# Fitting a Minibinder to N-Formylglutamate Amidohydrolase

A surface that mixes acidic side chains, exposed loop backbone and small nonpolar patches poses a chemical problem: a binder must cover the nonpolar groups while finding partners for the polar ones. The target here, N-formylglutamate amidohydrolase from Pseudomonadota, offered such a surface to an 84-residue helical minibinder.

Target sequence: MMTVIDDDYAENTKQVATLVNPQATSPILLVCEHASNFIPSEYKALGLSDDDQASHIAWDPGALGLSHHLADMLDARLVHSNVSRLIYDCNRPPEALDAMPASSEGRAIPGNQVIDEDERARRVARFYDPFKSLLSDVLASMSDKPVLVTIHSFTPIYRGQARDVEFGILHDSDQRLADLMLEHASRHTTLKVMRNEPYGPQHGVTHTLRQHGLENGYLNVMLEFSNALLHTDIAQKEIAEMIAALLRDVLGKLHKGEVAA

Starting binder: MVTAESRRTARELLEAMSLMVAALREYNRSKDDEALLERMREIRDRFRDSPVRPEQLIVAMRSVRAELPDIAYSLKRRVFRIFG

Backbone model:
């Protein structure tokens, strides 16, 4: 079974990024950069154990399933990556040292200990550039002004310490959408909602928001959920229902404000 | 809507992860394989009547294992077998 699944994934993920729901009508574009823990076979698992490949260091568990549910509920496009962030983190620019990290949370990534400039260039061309181009092309094709929403999950235990946040609403310098979501979140959820937690722009996690949202003047936000909330399909769907309701509420308010002005 | 049951499940999973971290830290000091396995069985049994499913405990163990020093491969496999 594992061999058949791996072969199917290898053949099916020769594309390094996927557009889901290309005929969607919503102005929302969903993005999931850490959707997969797949490592192409030529990289020999980057020397990682099966457990490390399955763990949150390699991807955002539950985030892709959440993204699919949300795309369906919103009738929204979804762009996601198809390779582990450990091969190339598509939410990092090519010059970032942690785009191809040598370590994650104190654990060495053996296959990334020595990456020469030729290999860095090959990974950028193979994994980053196609993702960037797909995302740019989708945004340019949308007839309504896009709203960029990225979907992530985080480990609720980090370096042995519990994180209090359940739902992070993250932003860079453009906080227009995040401010409204934070203001109105309590009408849609009792989760512990926090601004820029567990991460913020000082941690380098807002590259996609900057490159595709901020630089184009599009509304944008990054959503982070404790992966403890995303362990089952039902749990992912519940989170998606909450996010869909919250986004509809706040985008409706922005639309009315524009008309009234 | 996130149900009270789903939020309780997430909270109990976080508790399980916290107990697993404590057990692994204790093991790092003691290097007592059988004590680690006993602690992991106690964690499994504590969540027997919980909405947290055994496969979720496996995922939890993978998450906390990534945070902590290596343990021997054979011991790691025995630990994961307790939860699966």
């Amino acid at each position: 079974m594992m061999t058949v699944i791996d072969d199917d994934y290898a053949e099916n993920t020769k594309q390094v990024a996927t557009l889901v729901n290309p005929q969607a009508t919503s102005p929302i574009l969903l993005v999931c950069e850490h959707a997969s823990n797949f490592i192409p076979s030529e990289y020999k698992a980057l020397g990682l154990s099966d457990d490390d490949q399955a763990s949150h260091i390699a991807w955002d568990p539950g985030a892709l399933g959440l993204s699919h549910h949300l795309a369906d509920m919103l009738d929204a496009r979804l762009v996601h990556s198809n390779v582990s962030r450990l091969i190339y983190d598509c939410n990092r620019p090519p010059e970032a040292l942690d785009a191809m990290p040598a370590s994650s949370e104190g654990r060495a990534i053996p296959g990334n200990q020595v990456i020469d400039e030729d290999e860095r260039a090959r990974r950028v061309a193979r994994f980053y550039d196609p993702f960037k181009s797909l995302l740019s092309d989708v945004l340019a094709s949308m007839s309504d002004k896009p709203v960029l929403v990225t979907i992530h999950s985080f480990t609720p235990i980090y370096r042995g310490q519990a994180r209090d946040v359940e739902f992070g609403i993250l932003h860079d310098s453009d906080q227009r959408l995040a401010d409204l979501m934070l203001e109105h979140a309590s009408r849609h959820t009792t989760l512990k909602v926090m601004r820029n937690e567990p991460y913020g722009p000082q941690h380098g996690v807002t590259h996609t928001l900057r490159q595709h949202g901020l630089e184009n003047g599009y509304l944008n936000v990054m959503l982070e959920f404790s992966n403890a909330l995303l362990h089952t399909d039902i749990a992912q769907k519940e989170i998606a229902e909450m996010i869909a309701a919250l986004l509809r509420d706040v985008l409706g308010k922005l639309h009315k404000g524009e008309v009234a002005a | 809507m996130v149900t009270a049951e789903s939020r309780r499940t997430a909270r109990e999973l976080l508790e399980a992860m916290s107990l697993m971290v404590a057990a692994l830290r204790e093991y790092n000091r003691s290097k007592d394989d059988e004590a680690l396995l006993e602690r992991m069985r106690e964690i499994r049994d504590r969540f027997r009547d919980s909405p947290v499913r055994p496969e979720q405990l496996i995922v939890a163990m993978r998450s906390v294992r990534a945070e902590l020093p290596d343990i021997a491969y054979s011991l790691k496999r025995r630990v994961f077998r307790i939860f699966g």

All structures and binding outcomes were computational estimates, and none was measured. Each step made swaps in the binder and was compared with the reference, the best design up to that point.

## The amino terminus and the end of helix 3

Step 1, Thr3→Asn/Glu67→His, was far inferior by the score. Binder Thr3 had packed against target Glu238 and hydrogen-bonded to it through both backbone and side chain; Asn kept only the side-chain bond. Binder Glu67 had sat near the like charge of target Glu105, whereas His hydrogen-bonded to it. The weakened terminal attachment may have outweighed that gain, but neither swap was isolated.

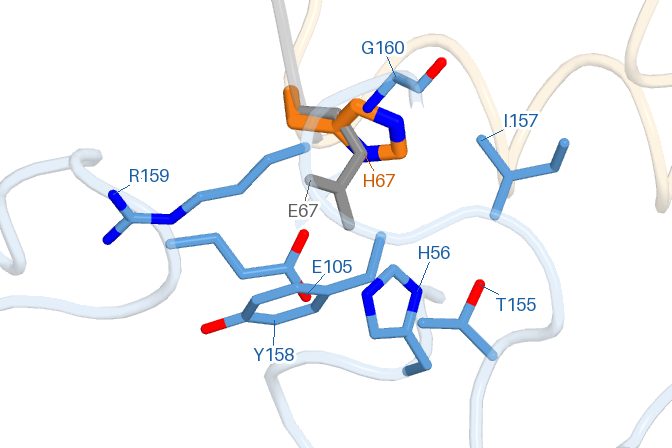
Glu67→His near target Glu105, Ile157 and Arg159, with the old side chain gray, the new one orange and target residues blue. Only one of the repeated predictions is pictured each time, with dashes for its possible hydrogen bonds; the description keeps to bonds found in a majority of the models.

Ala66→Lys, in step 2, was expected to hurt greatly. Binder Ala66, on helix 3, had bonded through its backbone to target Arg107; with Lys, no reliable complex emerged. A long, positive side chain may have fitted poorly beside that arginine.

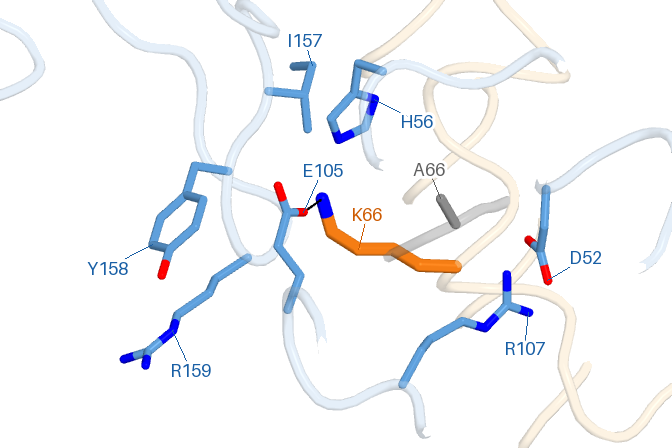
Ala66→Lys near target Asp52, His56, Glu105 and Arg107.

Step 3, Leu14→Met/Glu67→Tyr, left predicted binding about the same. On helix 1, Met kept Leu14's contact with target Pro156 but lost Ile157. Tyr spread over the target's Ile157–Arg159 loop and hydrogen-bonded to its His56 and Glu105. Gain and loss may have cancelled.

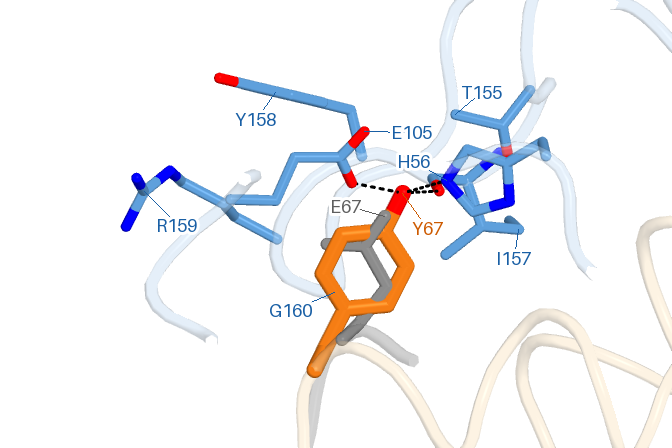
Glu67→Tyr among target His56, Glu105 and Ile157–Arg159.

## The faces of helices 1 and 3

With Met17→Val/Val59→Ser, step 4 was predicted to bind much more weakly. Binder Met17 had covered target Pro156 and Ile157, and binder Val59 had rested on target His231. Both swaps removed nonpolar surface, a possible reason that the variant found no dependable placement.

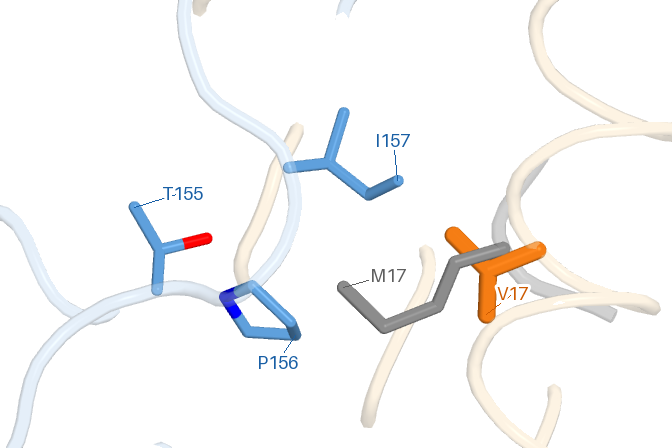
Met17→Val beside target Pro156 and Ile157.

Step 5, Leu13→Phe/Phe80→Asn, was roughly equivalent by the score. Phe13 retained target Ala228 but lost His231, while Asn80, on helix 4, only grazed target Asp51, where the aromatic ring had packed. Those lost contacts appeared dispensable.

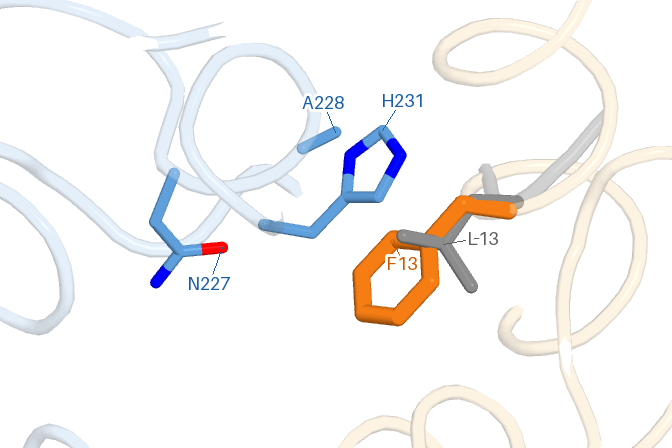
Leu13→Phe beside target Ala228 and His231.

Step 6, Arg7→Tyr/Ala10→Val, was expected to hurt severely. Binder Arg7 had formed a salt bridge with target Glu166, bonded to the Thr190 backbone and lain against Leu191. Binder Ala10 had nestled against target Ala228 and Leu229. The variant's position was uncertain, but Tyr could not supply the charge, and Val may have needed too much room.

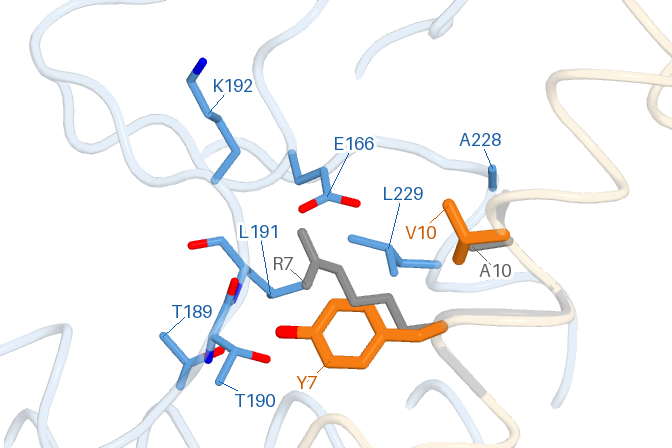
Arg7→Tyr/Ala10→Val laid onto the earlier design's pose, near target Glu166, Thr190, Ala228 and Leu229.

Ala10→Val/Arg65→His, in step 7, was also far inferior by the score and gave no trustworthy pose. Binder Arg65 had bonded through its backbone to target Arg107 despite their like charges. The recurrence of Val10 suggested crowding against target Ala228 and Leu229, although that swap was never tested alone.

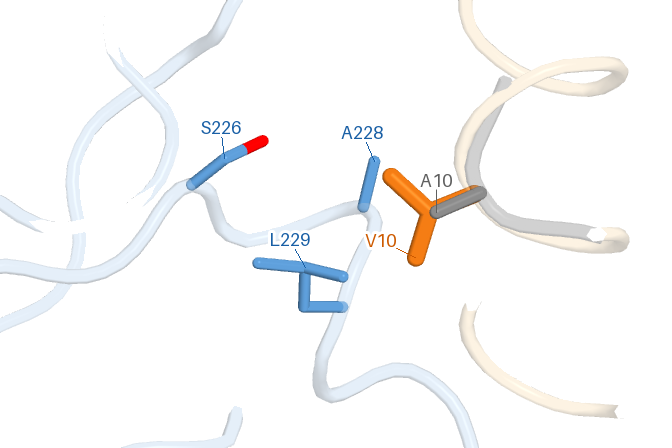
Ala10→Val laid onto the earlier design's pose, beside target Ala228 and Leu229.

For step 8, Val2→Leu/Ser63→Leu, much weaker binding was predicted. Binder Val2 had touched target Ile239, and binder Ser63 had hydrogen-bonded to target His56 and Thr155. No convincing complex formed, perhaps because Leu63 put nonpolar bulk where a hydroxyl had satisfied two partners.

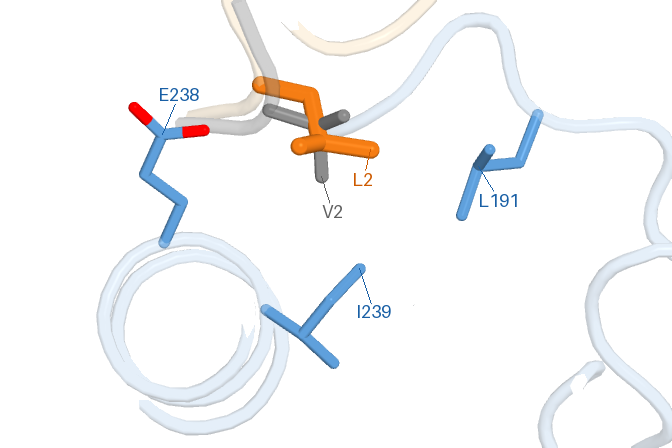
Val2→Leu near target Leu191, Glu238 and Ile239.

Step 9, Ser6→Asn/Val59→Ala, was expected to make little difference. Asn preserved Ser6's hydrogen bond to target Glu238 and added packing on Ala235, while Ala59 lost target His231. That tolerance hinted that step 4 owed more to shortening Met17, or to the polarity of Ser59, than to the lost His231 contact.

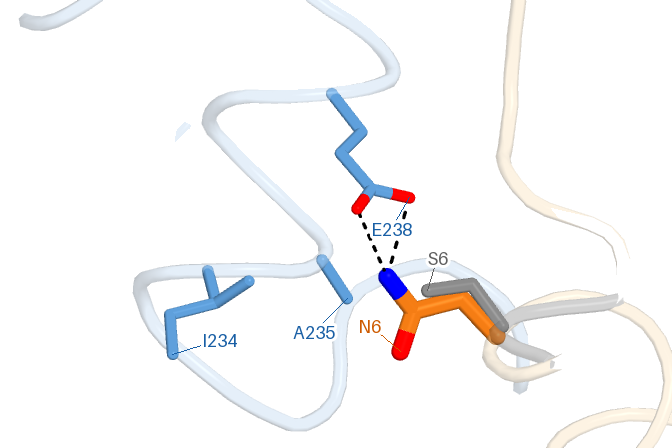
Ser6→Asn beside target Ala235 and Glu238.

Arg7→Pro alone made step 10 far inferior by the score, with no reliable pose. Proline could not reproduce the salt bridge to target Glu166 and, lacking an amide hydrogen, may also have disturbed binder helix 1.

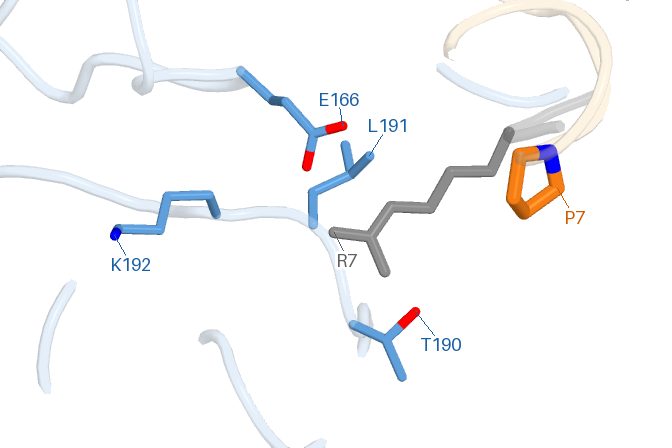
Arg7→Pro laid onto the earlier design's pose, near target Glu166, Thr190 and Leu191.

## Helix 3 against the target's loops

Step 11, Glu67→Ser, was predicted to bind more tightly and became the reference. Glu had packed on target Tyr158 and bonded to the Arg159 backbone; Ser simply rested on Ile157. Binder Pro69 also gained contact with target Gly106 and Arg107. Removing the negative charge near target Glu105 plausibly helped. His and Tyr had removed it too, but their bulk or accompanying swaps may have masked the benefit.

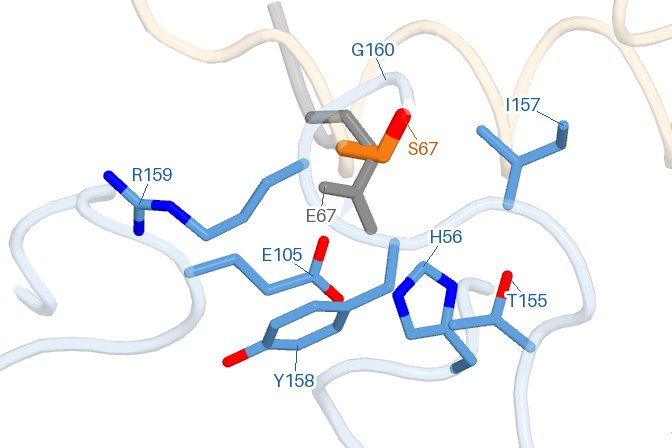
Glu67→Ser near target Glu105 and Ile157–Arg159.

Arg11→Lys/Ala66→His, in step 12, was expected to hurt and was not kept. Binder Arg11 had no stable partner, and Lys merely brushed target Glu166. Where Ala66 had touched the target lightly, His hydrogen-bonded to its Asp52 and Ser55 and packed on His56 and Ile57. Binder Pro69 lost its new contacts, however. As with Lys66, extra bulk may have shifted this end of the helix.

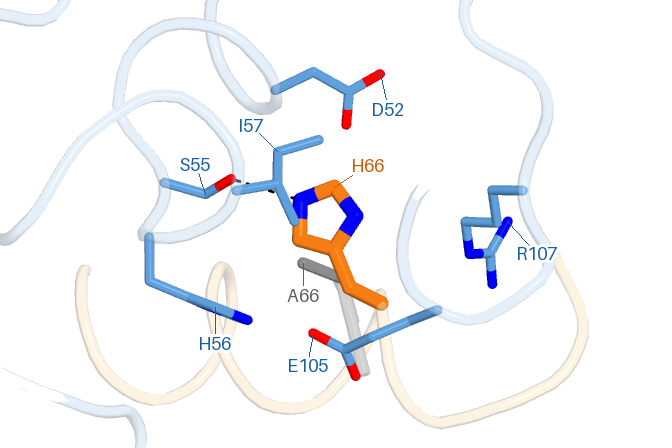
Ala66→His among target Asp52, Ser55, His56 and Ile57.

Step 13, Val2→Ile/Ser67→Gln, was superior by the score and replaced the reference. Ile extended Val2's packing from target Ile239 to Leu191 and Glu238. Gln reached target His56 and Glu105 and bonded to the backbone of Ile157 and Arg159, as a neutral amide could without charge repulsion. Binder Pro69 again lost its contacts, so that loss alone probably did not explain step 12. Either swap, or both, could have supplied the gain.

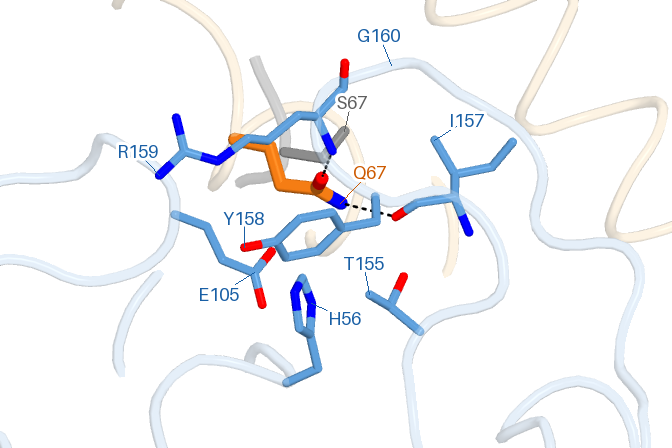
Ser67→Gln among target His56, Glu105, Ile157 and Arg159.

## The acidic anchors

Step 14, Arg7→Lys/Arg62→Lys, was predicted to bind far more weakly. The salt bridges to target Glu166 and Asp51 both survived. Lys7, however, lost the side-chain bond to target Thr190 and the packing on Leu191, and Lys62 lost target Ala54. Binder Ser63 also gave up target Thr155. Charge alone seemed insufficient; arginine's broad guanidinium group probably mattered at one or both positions.

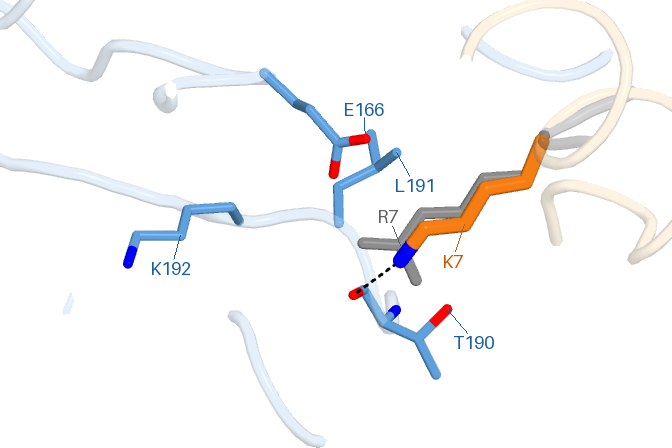
Arg7→Lys near target Glu166, Thr190 and Leu191.

Thr3→Ser/Leu24→Phe, in step 15, was expected to help and was carried forward. In the reference, binder Thr3 had held target Glu238 only through its backbone; Ser added a side-chain hydrogen bond. Position 24 on helix 1 made no steady target contact with either residue, so any contribution from Phe was presumably indirect and could not be separated from that of Ser.

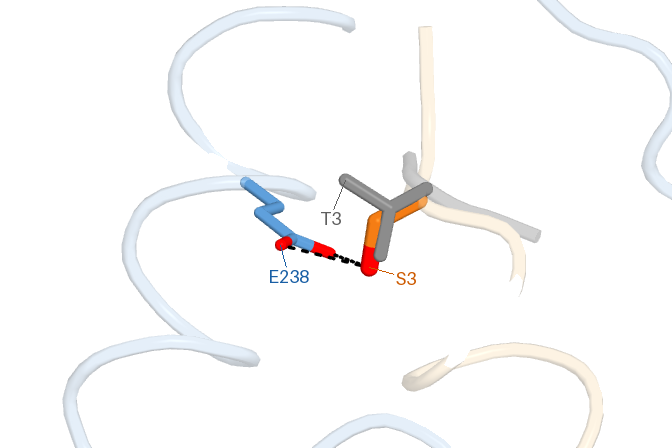
Thr3→Ser beside target Glu238.

Step 16, Ser3→Glu, was far inferior by the score. Both bonds to target Glu238 disappeared, and the new side chain lay against target Thr189 and bonded to the Thr190 backbone. Binder Ile2 also lost target Leu191. Repulsion between the two glutamates probably displaced the terminus.

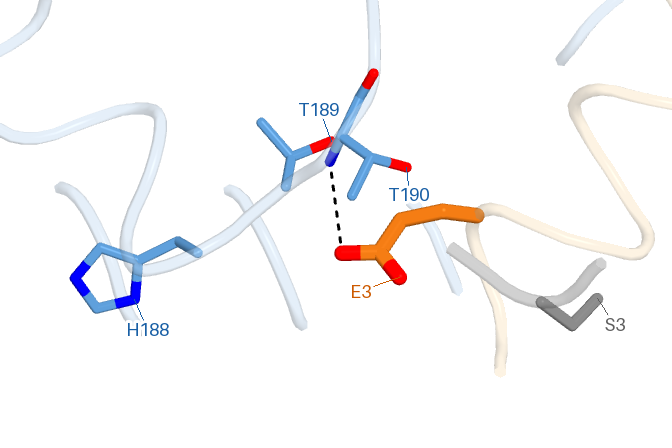
Ser3→Glu near target His188, Thr189 and Thr190, with the old binder laid onto the new pose.

## The assembled interface

The best design came from step 15 and differed from the start by Val2→Ile/Thr3→Ser/Leu24→Phe/Glu67→Gln. It was predicted to bind much more tightly than the starting binder, and its interface was modelled with confidence.

Final binder: MISAESRRTARELLEAMSLMVAAFREYNRSKDDEALLERMREIRDRFRDSPVRPEQLIVAMRSVRAQLPDIAYSLKRRVFRIFG

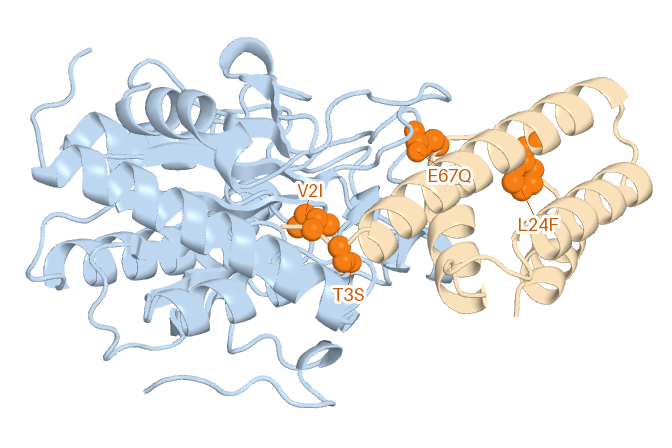
The final complex, with the target pale blue, the binder pale orange and side chains that differ from the start as orange spheres.

The predictions favored a small hydroxyl side chain at binder position 3 for target Glu238, arginine at 7 for target Glu166, and a neutral polar residue at 67 near target Glu105. Paired swaps gave less certain support to Ile2 against target Leu191 and Ile239, Met17 over target Pro156 and Ile157, Arg62 at target Asp51, and Ser63 between target His56 and Thr155. Binder positions 6, 13, 59 and 80 appeared more forgiving.

The predictions disfavored acidic side chains at binder positions 3 and 67, replacement of Arg7, and probably anything bulkier than alanine at 10 and 66. Matching each patch in size and chemistry appeared to count for more than simply adding contacts.